# Side-chain replacements in an antibody against an XRE-family regulator

The target is the XRE-family helix-turn-helix domain of a bacterial DNA-binding transcriptional regulator: MDDIALYEAAKAADDGNRIPAEVLYATLDGAHRIKAWRNYRKLTLQALADSAGISKAFLSQIENGKRTGTIAVLSALARALDVPVDLLAE

The starting binder is an antibody Fv: VH: EVQLVESGGGLVQPDGSLRLSCAVSGYSIDSGYANNWIRQAPGKGLEWVASVAYGGGAFYNPSVKGRITISRDDSKNTFYLQMNSLRAEDTAVYYCARFVNIRDGGMLDVWGQGTLVTVSS VL: DIQLTQSPSSLSASVGDRVTITCRASQSLSYSDDNFLNWYQQKPGKAPKLLIYAASSLQSGVPSRFSGSGSGTDFTLTISSLQPEDFATYYCQQEYDFVRTFGQGTKVEIK

The predicted pose of the binder on its target:
Amino acid sequence: MDDIALYEAAKAADDGNRIPAEVLYATLDGAHRIKAWRNYRKLTLQALADSAGISKAFLSQIENGKRTGTIAVLSALARALDVPVDLLAE
Amino acid sequence: EVQLVESGGGLVQPDGSLRLSCAVSGYSIDSGYANNWIRQAPGKGLEWVASVAYGGGAFYNPSVKGRITISRDDSKNTFYLQMNSLRAEDTAVYYCARFVNIRDGGMLDVWGQGTLVTVSS
Amino acid sequence: DIQLTQSPSSLSASVGDRVTITCRASQSLSYSDDNFLNWYQQKPGKAPKLLIYAASSLQSGVPSRFSGSGSGTDFTLTISSLQPEDFATYYCQQEYDFVRTFGQGTKVEIK
């Protein structure tokens, strides 16, 4: 995807919440939104999993699209990432 | 030495309330562990009740939906189980336990000795 | 929730016997070659004690006569030579889901 297409997609995805450009570009590049936010917050997989109270394996499965987080799991991750939960929901 | 010590159990009437405490030593509850309550009814098996992580995330067994709240007080290095609308089936020994992530899994590696909650009329 | 079913529910055996306990999960507990199944020992009046984690890894301080195996939905705890102190109830427990669940337990009695 060229830079103009990335810019246009980022602008179209803006829902009035402050989504950092780094997070938005990463998700447009195919990263899971939780992984994008985790990298933006400079957290390791271990650190986020520990903060949310789930196993690293479970978080890895979510970040790789192998499992869908429930609202309870997404709420715990949102708190650990310090973002509104609706930014993590599908 | 890591230790978890439960307190606050006792006899309580149906529909009553009780708060259990788990005092932690040997690690900080605001560090990389999740802290859990597990219960065991007399003569029965183990049932996970709730957990709270140092990031403040809490999870509950669906079987206790809406009646139980796990919380923490970092200044006392203590976490709690608030139980409301108690029923006979809540009669159990309540254990606290630490969850640890490791490279290839997770486990409840250290347990307290338990505190008995009896719900009877 | 992931349901764990242990077999047998109870057994009696002599000192020195090989004892095998099985745990069957309602869905696979495996991901990327890792198995999210633990085993605990509980003696009467005591808290549970971790024996095996990740299906087959022996916790520090646990005698080598204890071993675990299995993957997917089927797991086994083996005591190679039963000792008098192994009188206890054994539980499997899964960490695959955030809702932690235990098997119903297997009571081992020593003759």

The site spans several target helices and the loops around Gly53 and Arg67, mixing small nonpolar side chains with polar and charged ones. Numbering is sequential along each chain. All structures and binding outcomes here are computed predictions, not assay measurements. Each candidate is built on the baseline, the best design so far, and compared with it.

## Heavy-chain Ala53Ile + Gly55Ala + light-chain Tyr31His

Ala53 rests on target Ala52, Gly55 shares a backbone hydrogen bond with target Ser51, and Tyr31 grazes target Ala57, Ser60 and Asn64. Predicted association is disfavored relative to the baseline. No reliable pose emerges, and the three effects cannot be separated.

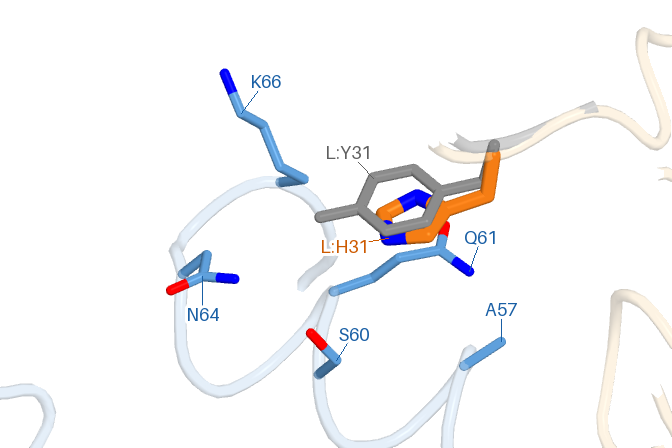
Light-chain Tyr31His, overlaid on the earlier pose near target Ala57, Ser60 and Asn64, with the old side chain gray, the new one orange and target residues blue. Each close-up shows one of several predicted models, with close polar atoms joined by dashes; only those that persist from model to model count as bonds in the text.

## Heavy-chain Gly32Arg

Gly32, in CDR-H1, has no persistent target contact. The replacement helps predicted binding and enters the baseline. Arg32 lies against target Asp50 and forms a salt bridge, so the likely benefit is a long, positive side chain reaching a carboxylate. Hydrogen bonds also appear from the heavy-chain Asn101 backbone to target Gln46 and from light-chain Tyr31 to target Asn64.

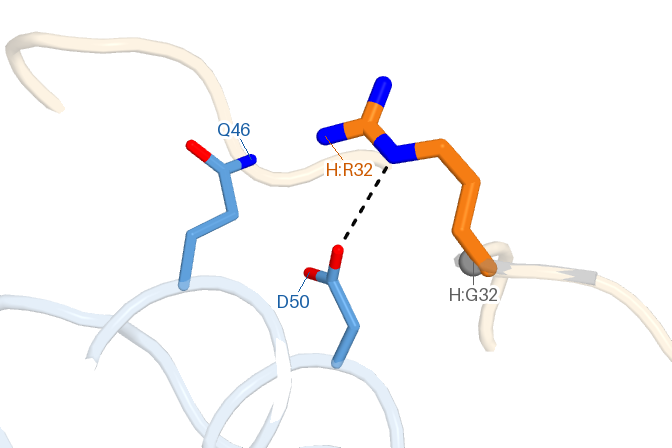
Heavy-chain Gly32Arg beside target Gln46 and Asp50.

## Heavy-chain Gly55Asn + Asn101Gly + light-chain Phe98Tyr

Gly55 bonds to the target Ser51 backbone, and Phe98 contacts target Phe58 and Val73. Asn101, in CDR-H3, packs against target Ser55 and Lys56 and hydrogen-bonds to Gln46, Asp50 and the backbone of Ile54 and Lys56. The candidate is predicted to bind far less strongly, and its placement is uncertain. Losing the Asn101 amide is a plausible cause, though not an isolated one.

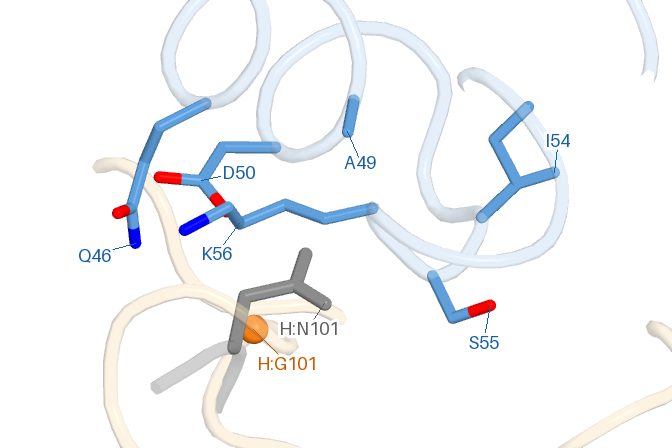
Heavy-chain Asn101Gly, overlaid on the earlier pose near target Asp50, Ile54 and Lys56.

## Light-chain Tyr96Ser

Tyr96, in CDR-L3, packs against and hydrogen-bonds to target Gln61 and Arg67. Modelled association is favored over the baseline, and serine is carried forward. Ser96 keeps only a hydrogen bond to Gln61. The contacts do not explain the gain, but the ring appears dispensable.

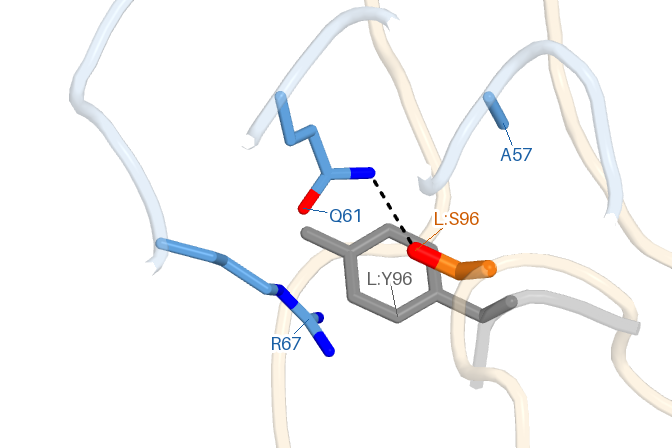
Light-chain Tyr96Ser beside target Gln61 and Arg67.

## Heavy-chain Tyr54Leu + Asn101Tyr

Tyr54 lies against target Asp50 and Ser51, while Asn101 holds its polar network around target Ile54. The pair badly hurts predicted binding, leaving no dependable pose. A bulky ring may fit poorly where the small amide sits, although Leu54 could contribute.

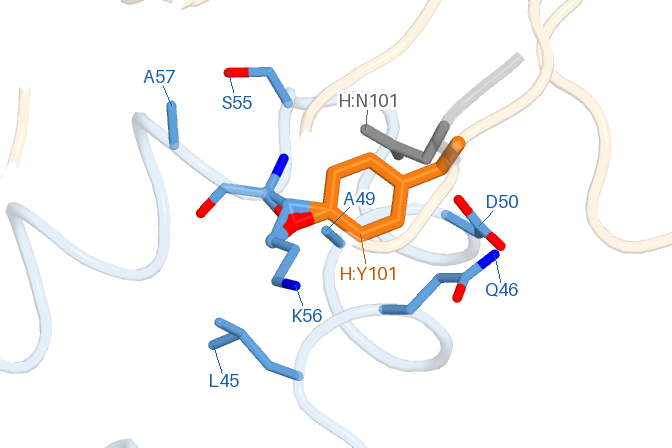
Heavy-chain Asn101Tyr near target Gln46, Asp50 and Lys56.

## Heavy-chain Gly55Leu + light-chain Ser96Ala

Gly55 bonds to the target Ser51 backbone, and Ser96 to target Gln61. The candidate is expected to bind about as strongly as the baseline, which stands. Leu55 packs on Ser51 and bonds through its backbone to target Arg79, while heavy-chain Phe59 loses target Ala76. Ala96 reaches Gln61 through its backbone, suggesting that the hydroxyl is unnecessary.

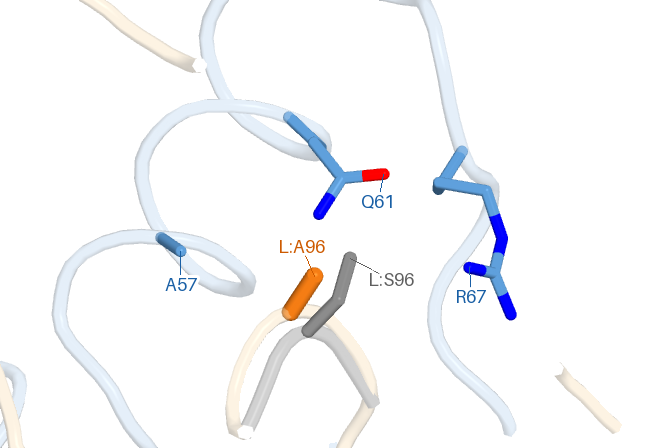
Light-chain Ser96Ala beside target Gln61 and Arg67.

## Heavy-chain Gly56Ser + Asn101Ser

The Gly56 backbone bonds to target Arg79, and Asn101 links target Asp50 with the Ile54 and Lys56 backbone. Predicted association is strongly disfavored, and no trustworthy pose results. Serine may be too short to replace the amide, though Gly56Ser could also disturb its own loop.

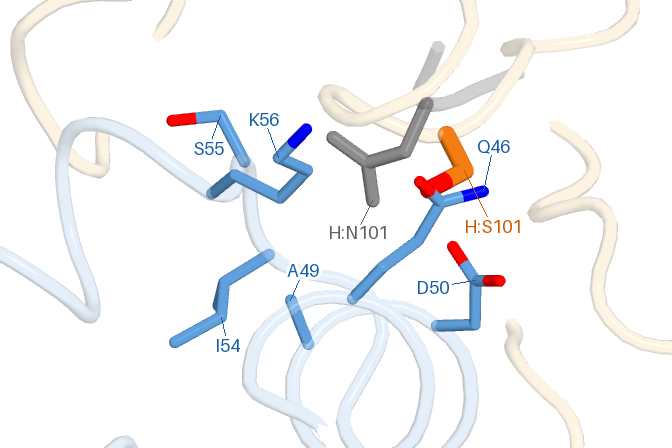
Heavy-chain Asn101Ser, overlaid on the earlier pose near target Asp50, Ile54 and Lys56.

## Heavy-chain Gly55Leu

Gly55 still has its backbone bond to target Ser51. Leucine alone neither helps nor hurts predicted binding, and is not kept. It again packs on Ser51 and bonds to target Arg79, while heavy-chain Phe59 loses target Ala76. Gains and losses may cancel.

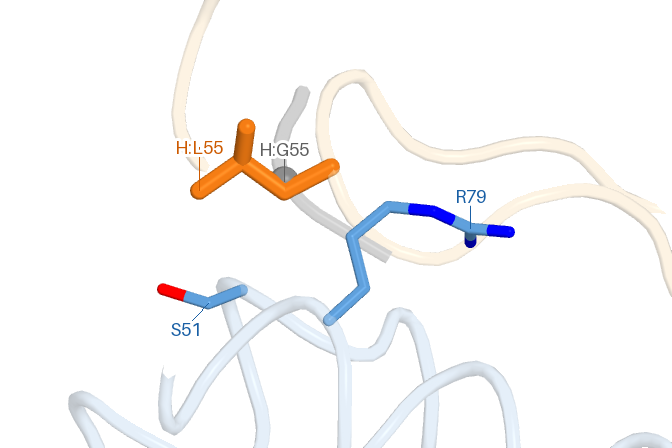
Heavy-chain Gly55Leu beside target Ser51 and Arg79.

## Heavy-chain Gly57Asn + light-chain Ser96Ala

Gly57, in CDR-H2, only brushes target Arg79, and Ser96 bonds to target Gln61. The candidate is predicted to bind more strongly and becomes the baseline. Asn57 packs on target Ala76 and hydrogen-bonds to Arg79 and the Ala52 backbone, while Ala96 holds Gln61 through its backbone. Heavy-chain Ala53 and Phe59 gain target Gly53, but heavy-chain Gly55 loses its Ser51 bond. A side chain at 57 plausibly fills unused space, although neither replacement is tested alone.

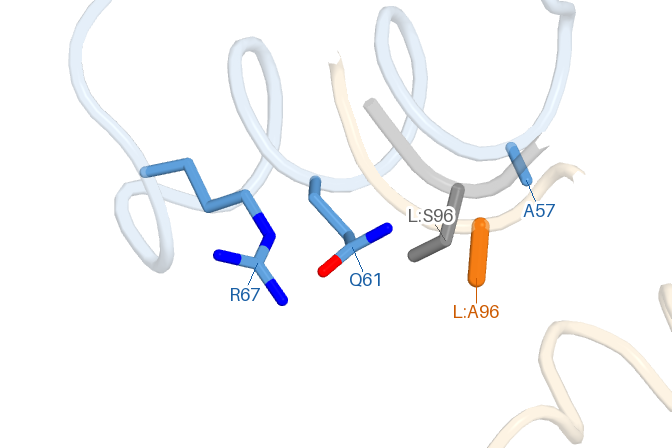
Light-chain Ser96Ala with target Ala57, Gln61 and Arg67.

## Heavy-chain Tyr54Ser + Gly55Leu + light-chain Asn35Asp

Tyr54 now only skims target Asp50 and Ser51, Gly55 skims target Arg79, and Asn35 has no lasting contact. Computed association is favored, and all three replacements are kept. Leu55 packs against target Ser51, Arg79 and Ala80, with a backbone bond to Arg79. Ser54 remains marginal, Asp35 makes no steady contact, and heavy-chain Asn57 loses its bond to target Ala52. The wider nonpolar packing may help, but leucine alone was neutral earlier, so credit belongs to the combination in this background.

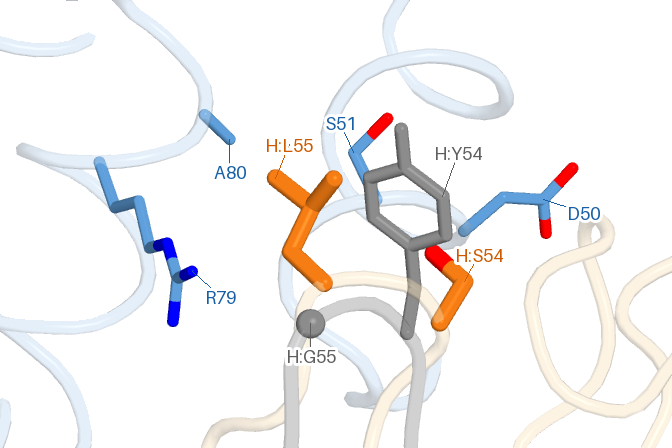
Heavy-chain Gly55Leu and Tyr54Ser beside target Asp50, Ser51, Arg79 and Ala80.

## Heavy-chain Asn57Ile + Ile102Ser

Asn57 rests on target Ala76, and the Ile102 backbone bonds to target Lys56. The pair hurts predicted binding and is dropped. Ser102 keeps that bond. Ile57 spreads over target Ala52, Ala76, Arg79 and Ala80, but heavy-chain Leu55 loses Ser51 and Ala80. The branched neighbors may compete for one surface, or the loss of Ile102 may matter.

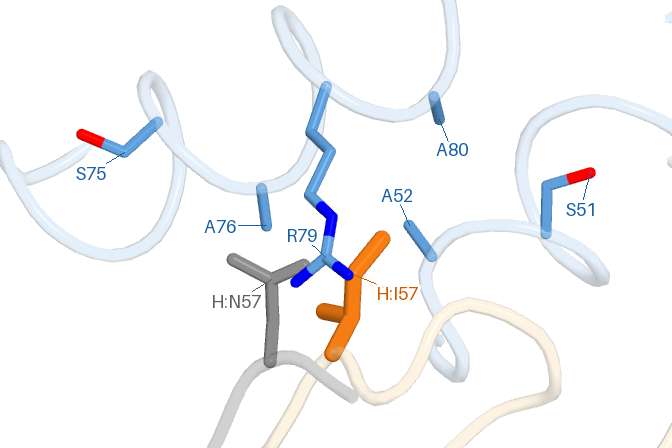
Heavy-chain Asn57Ile among target Ala52, Ala76, Arg79 and Ala80.

## Heavy-chain Arg103Gly + light-chain Tyr31Asp

The Arg103 backbone bonds to target Gln46 and Lys56, while Tyr31 packs on and hydrogen-bonds to target Gln61. The candidate is expected to bind less strongly than the baseline. Asp31 trades Gln61 for a salt bridge with target Lys66. Gly103 keeps only Lys56, and heavy-chain Ile102 loses its bond there. Glycine may loosen CDR-H3, or the new charge pair may be a poor substitute for the ring.

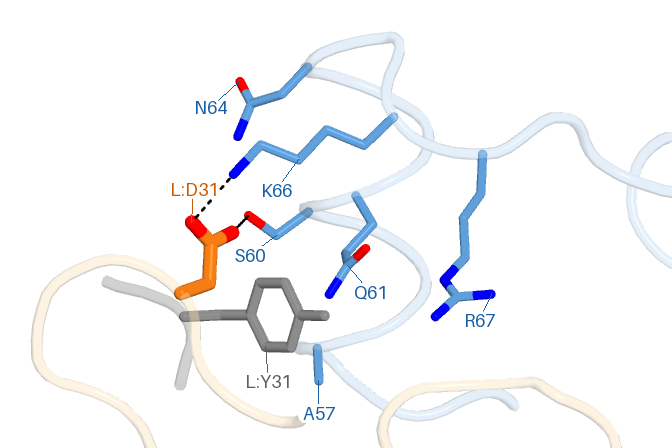
Light-chain Tyr31Asp near target Gln61 and Lys66.

## Light-chain Phe36Asn

Phe36, in CDR-L1, sits against target Ala57. Predicted association is on par with the baseline, so phenylalanine stays. Asn36 makes the same contact, suggesting that this small methyl group needs no aromatic partner.

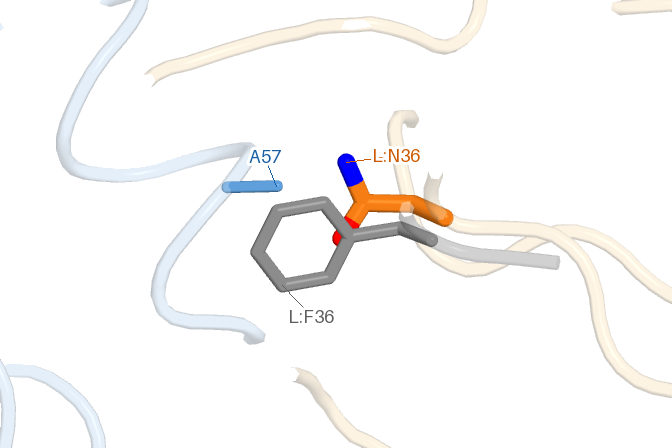
Light-chain Phe36Asn beside target Ala57.

## Heavy-chain Asn57Ser

Asn57 packs against target Ala76. The replacement makes no clear difference to modelled binding and is not adopted. Ser57 touches the same alanine, so a compact side chain seems sufficient in this background.

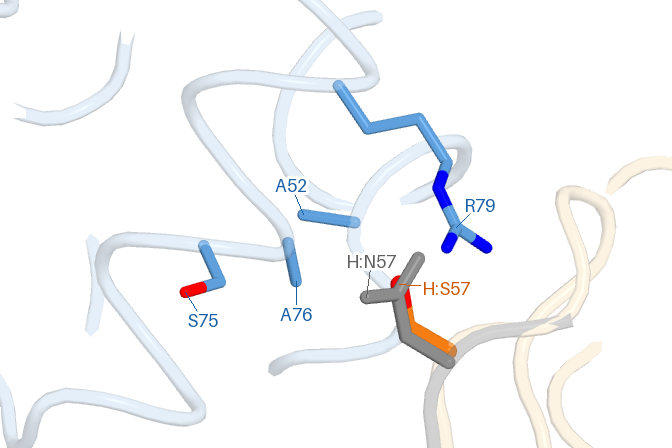
Heavy-chain Asn57Ser near target Ala76 and Arg79.

## Heavy-chain Asn101Gln + light-chain Glu95Asp

Asn101 has its network with target Gln46, Asp50 and Ile54 through Lys56, and the Glu95 backbone bonds to target Ser55. The candidate is predicted to bind far less strongly. Both new residues keep these contacts, but packing is lost between heavy-chain Ala34 and target Gly53, heavy-chain Phe99 and target Ser55, and light-chain Asp97 and target Arg67. Changing either side chain's length may shift the surrounding loops.

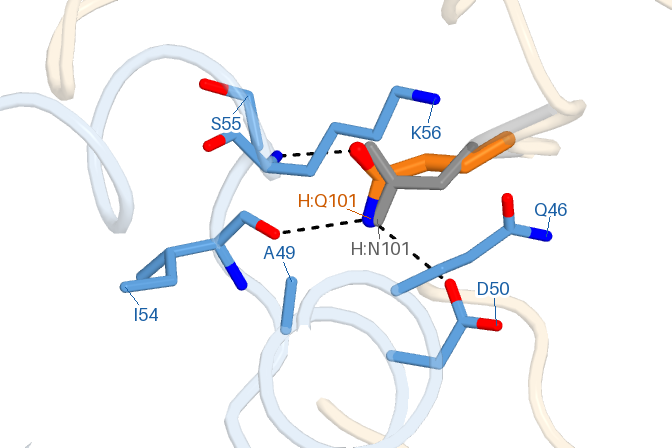
Heavy-chain Asn101Gln beside target Gln46, Asp50, Ile54 and Lys56.

## Heavy-chain Asn101Phe

Asn101 hydrogen-bonds to target Asp50 and the Ile54 and Lys56 backbone. Predicted association is strongly disfavored, with no credible pose. This single replacement isolates the position: a large nonpolar ring cannot supply the amide's bonds and probably crowds the site.

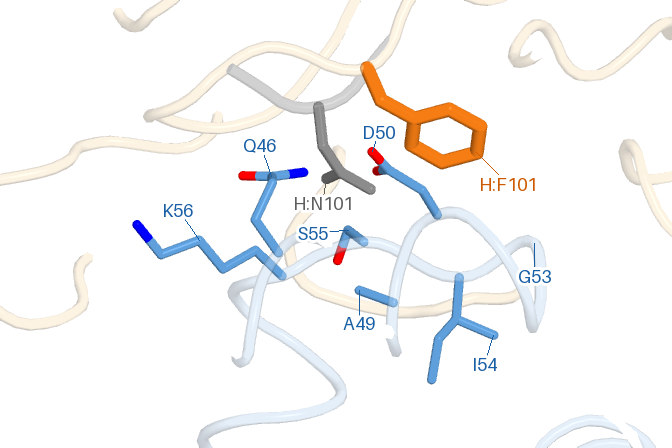
Heavy-chain Asn101Phe near target Asp50, Ile54 and Lys56.

## The resulting design

The best design carries heavy-chain Gly32Arg + Tyr54Ser + Gly55Leu + Gly57Asn and light-chain Asn35Asp + Tyr96Ala. It is predicted to bind far better than the start, with a confidently modelled interface.

Its sequences are: VH: EVQLVESGGGLVQPDGSLRLSCAVSGYSIDSRYANNWIRQAPGKGLEWVASVASLGNAFYNPSVKGRITISRDDSKNTFYLQMNSLRAEDTAVYYCARFVNIRDGGMLDVWGQGTLVTVSS VL: DIQLTQSPSSLSASVGDRVTITCRASQSLSYSDDDFLNWYQQKPGKAPKLLIYAASSLQSGVPSRFSGSGSGTDFTLTISSLQPEDFATYYCQQEADFVRTFGQGTKVEIK

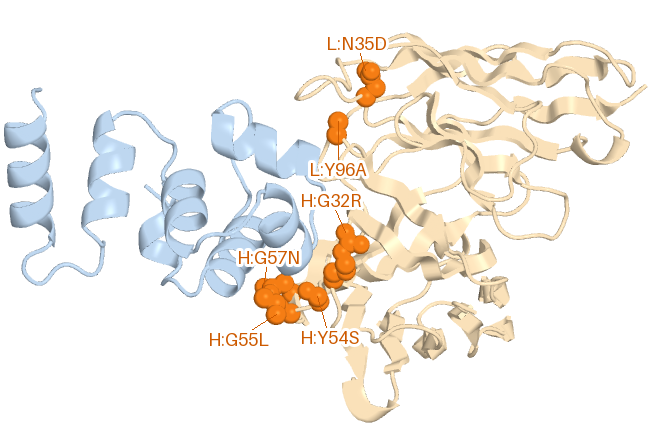
The final complex, with the target pale blue, the binder pale orange and side chains that differ from the start as orange spheres.

## What this target wants

The predictions favor a short amide at heavy-chain 101, facing target Asp50 and the Ile54 and Lys56 backbone, and a positive side chain at heavy-chain 32 to pair with Asp50. In CDR-H2, they accommodate leucine at 55 against target Arg79 and Ala80, and a compact residue at 57 against target Ala76. Light-chain 96, near target Gln61, does well with serine or alanine, while light-chain 36 tolerates either a ring or an amide.

Heavy-chain Phe59 and light-chain Phe98 provide aromatic packing around target Val73, and light-chain Asp97 pairs with target Arg67, though none is tested alone.

Above all, the predictions argue against replacing heavy-chain Asn101: every candidate that does so fares far worse, even with glutamine. More tentatively, since these changes come in combinations, they discourage isoleucine at heavy-chain 57 beside Leu55, trimming heavy-chain Ile102 or Arg103, and replacing light-chain Tyr31.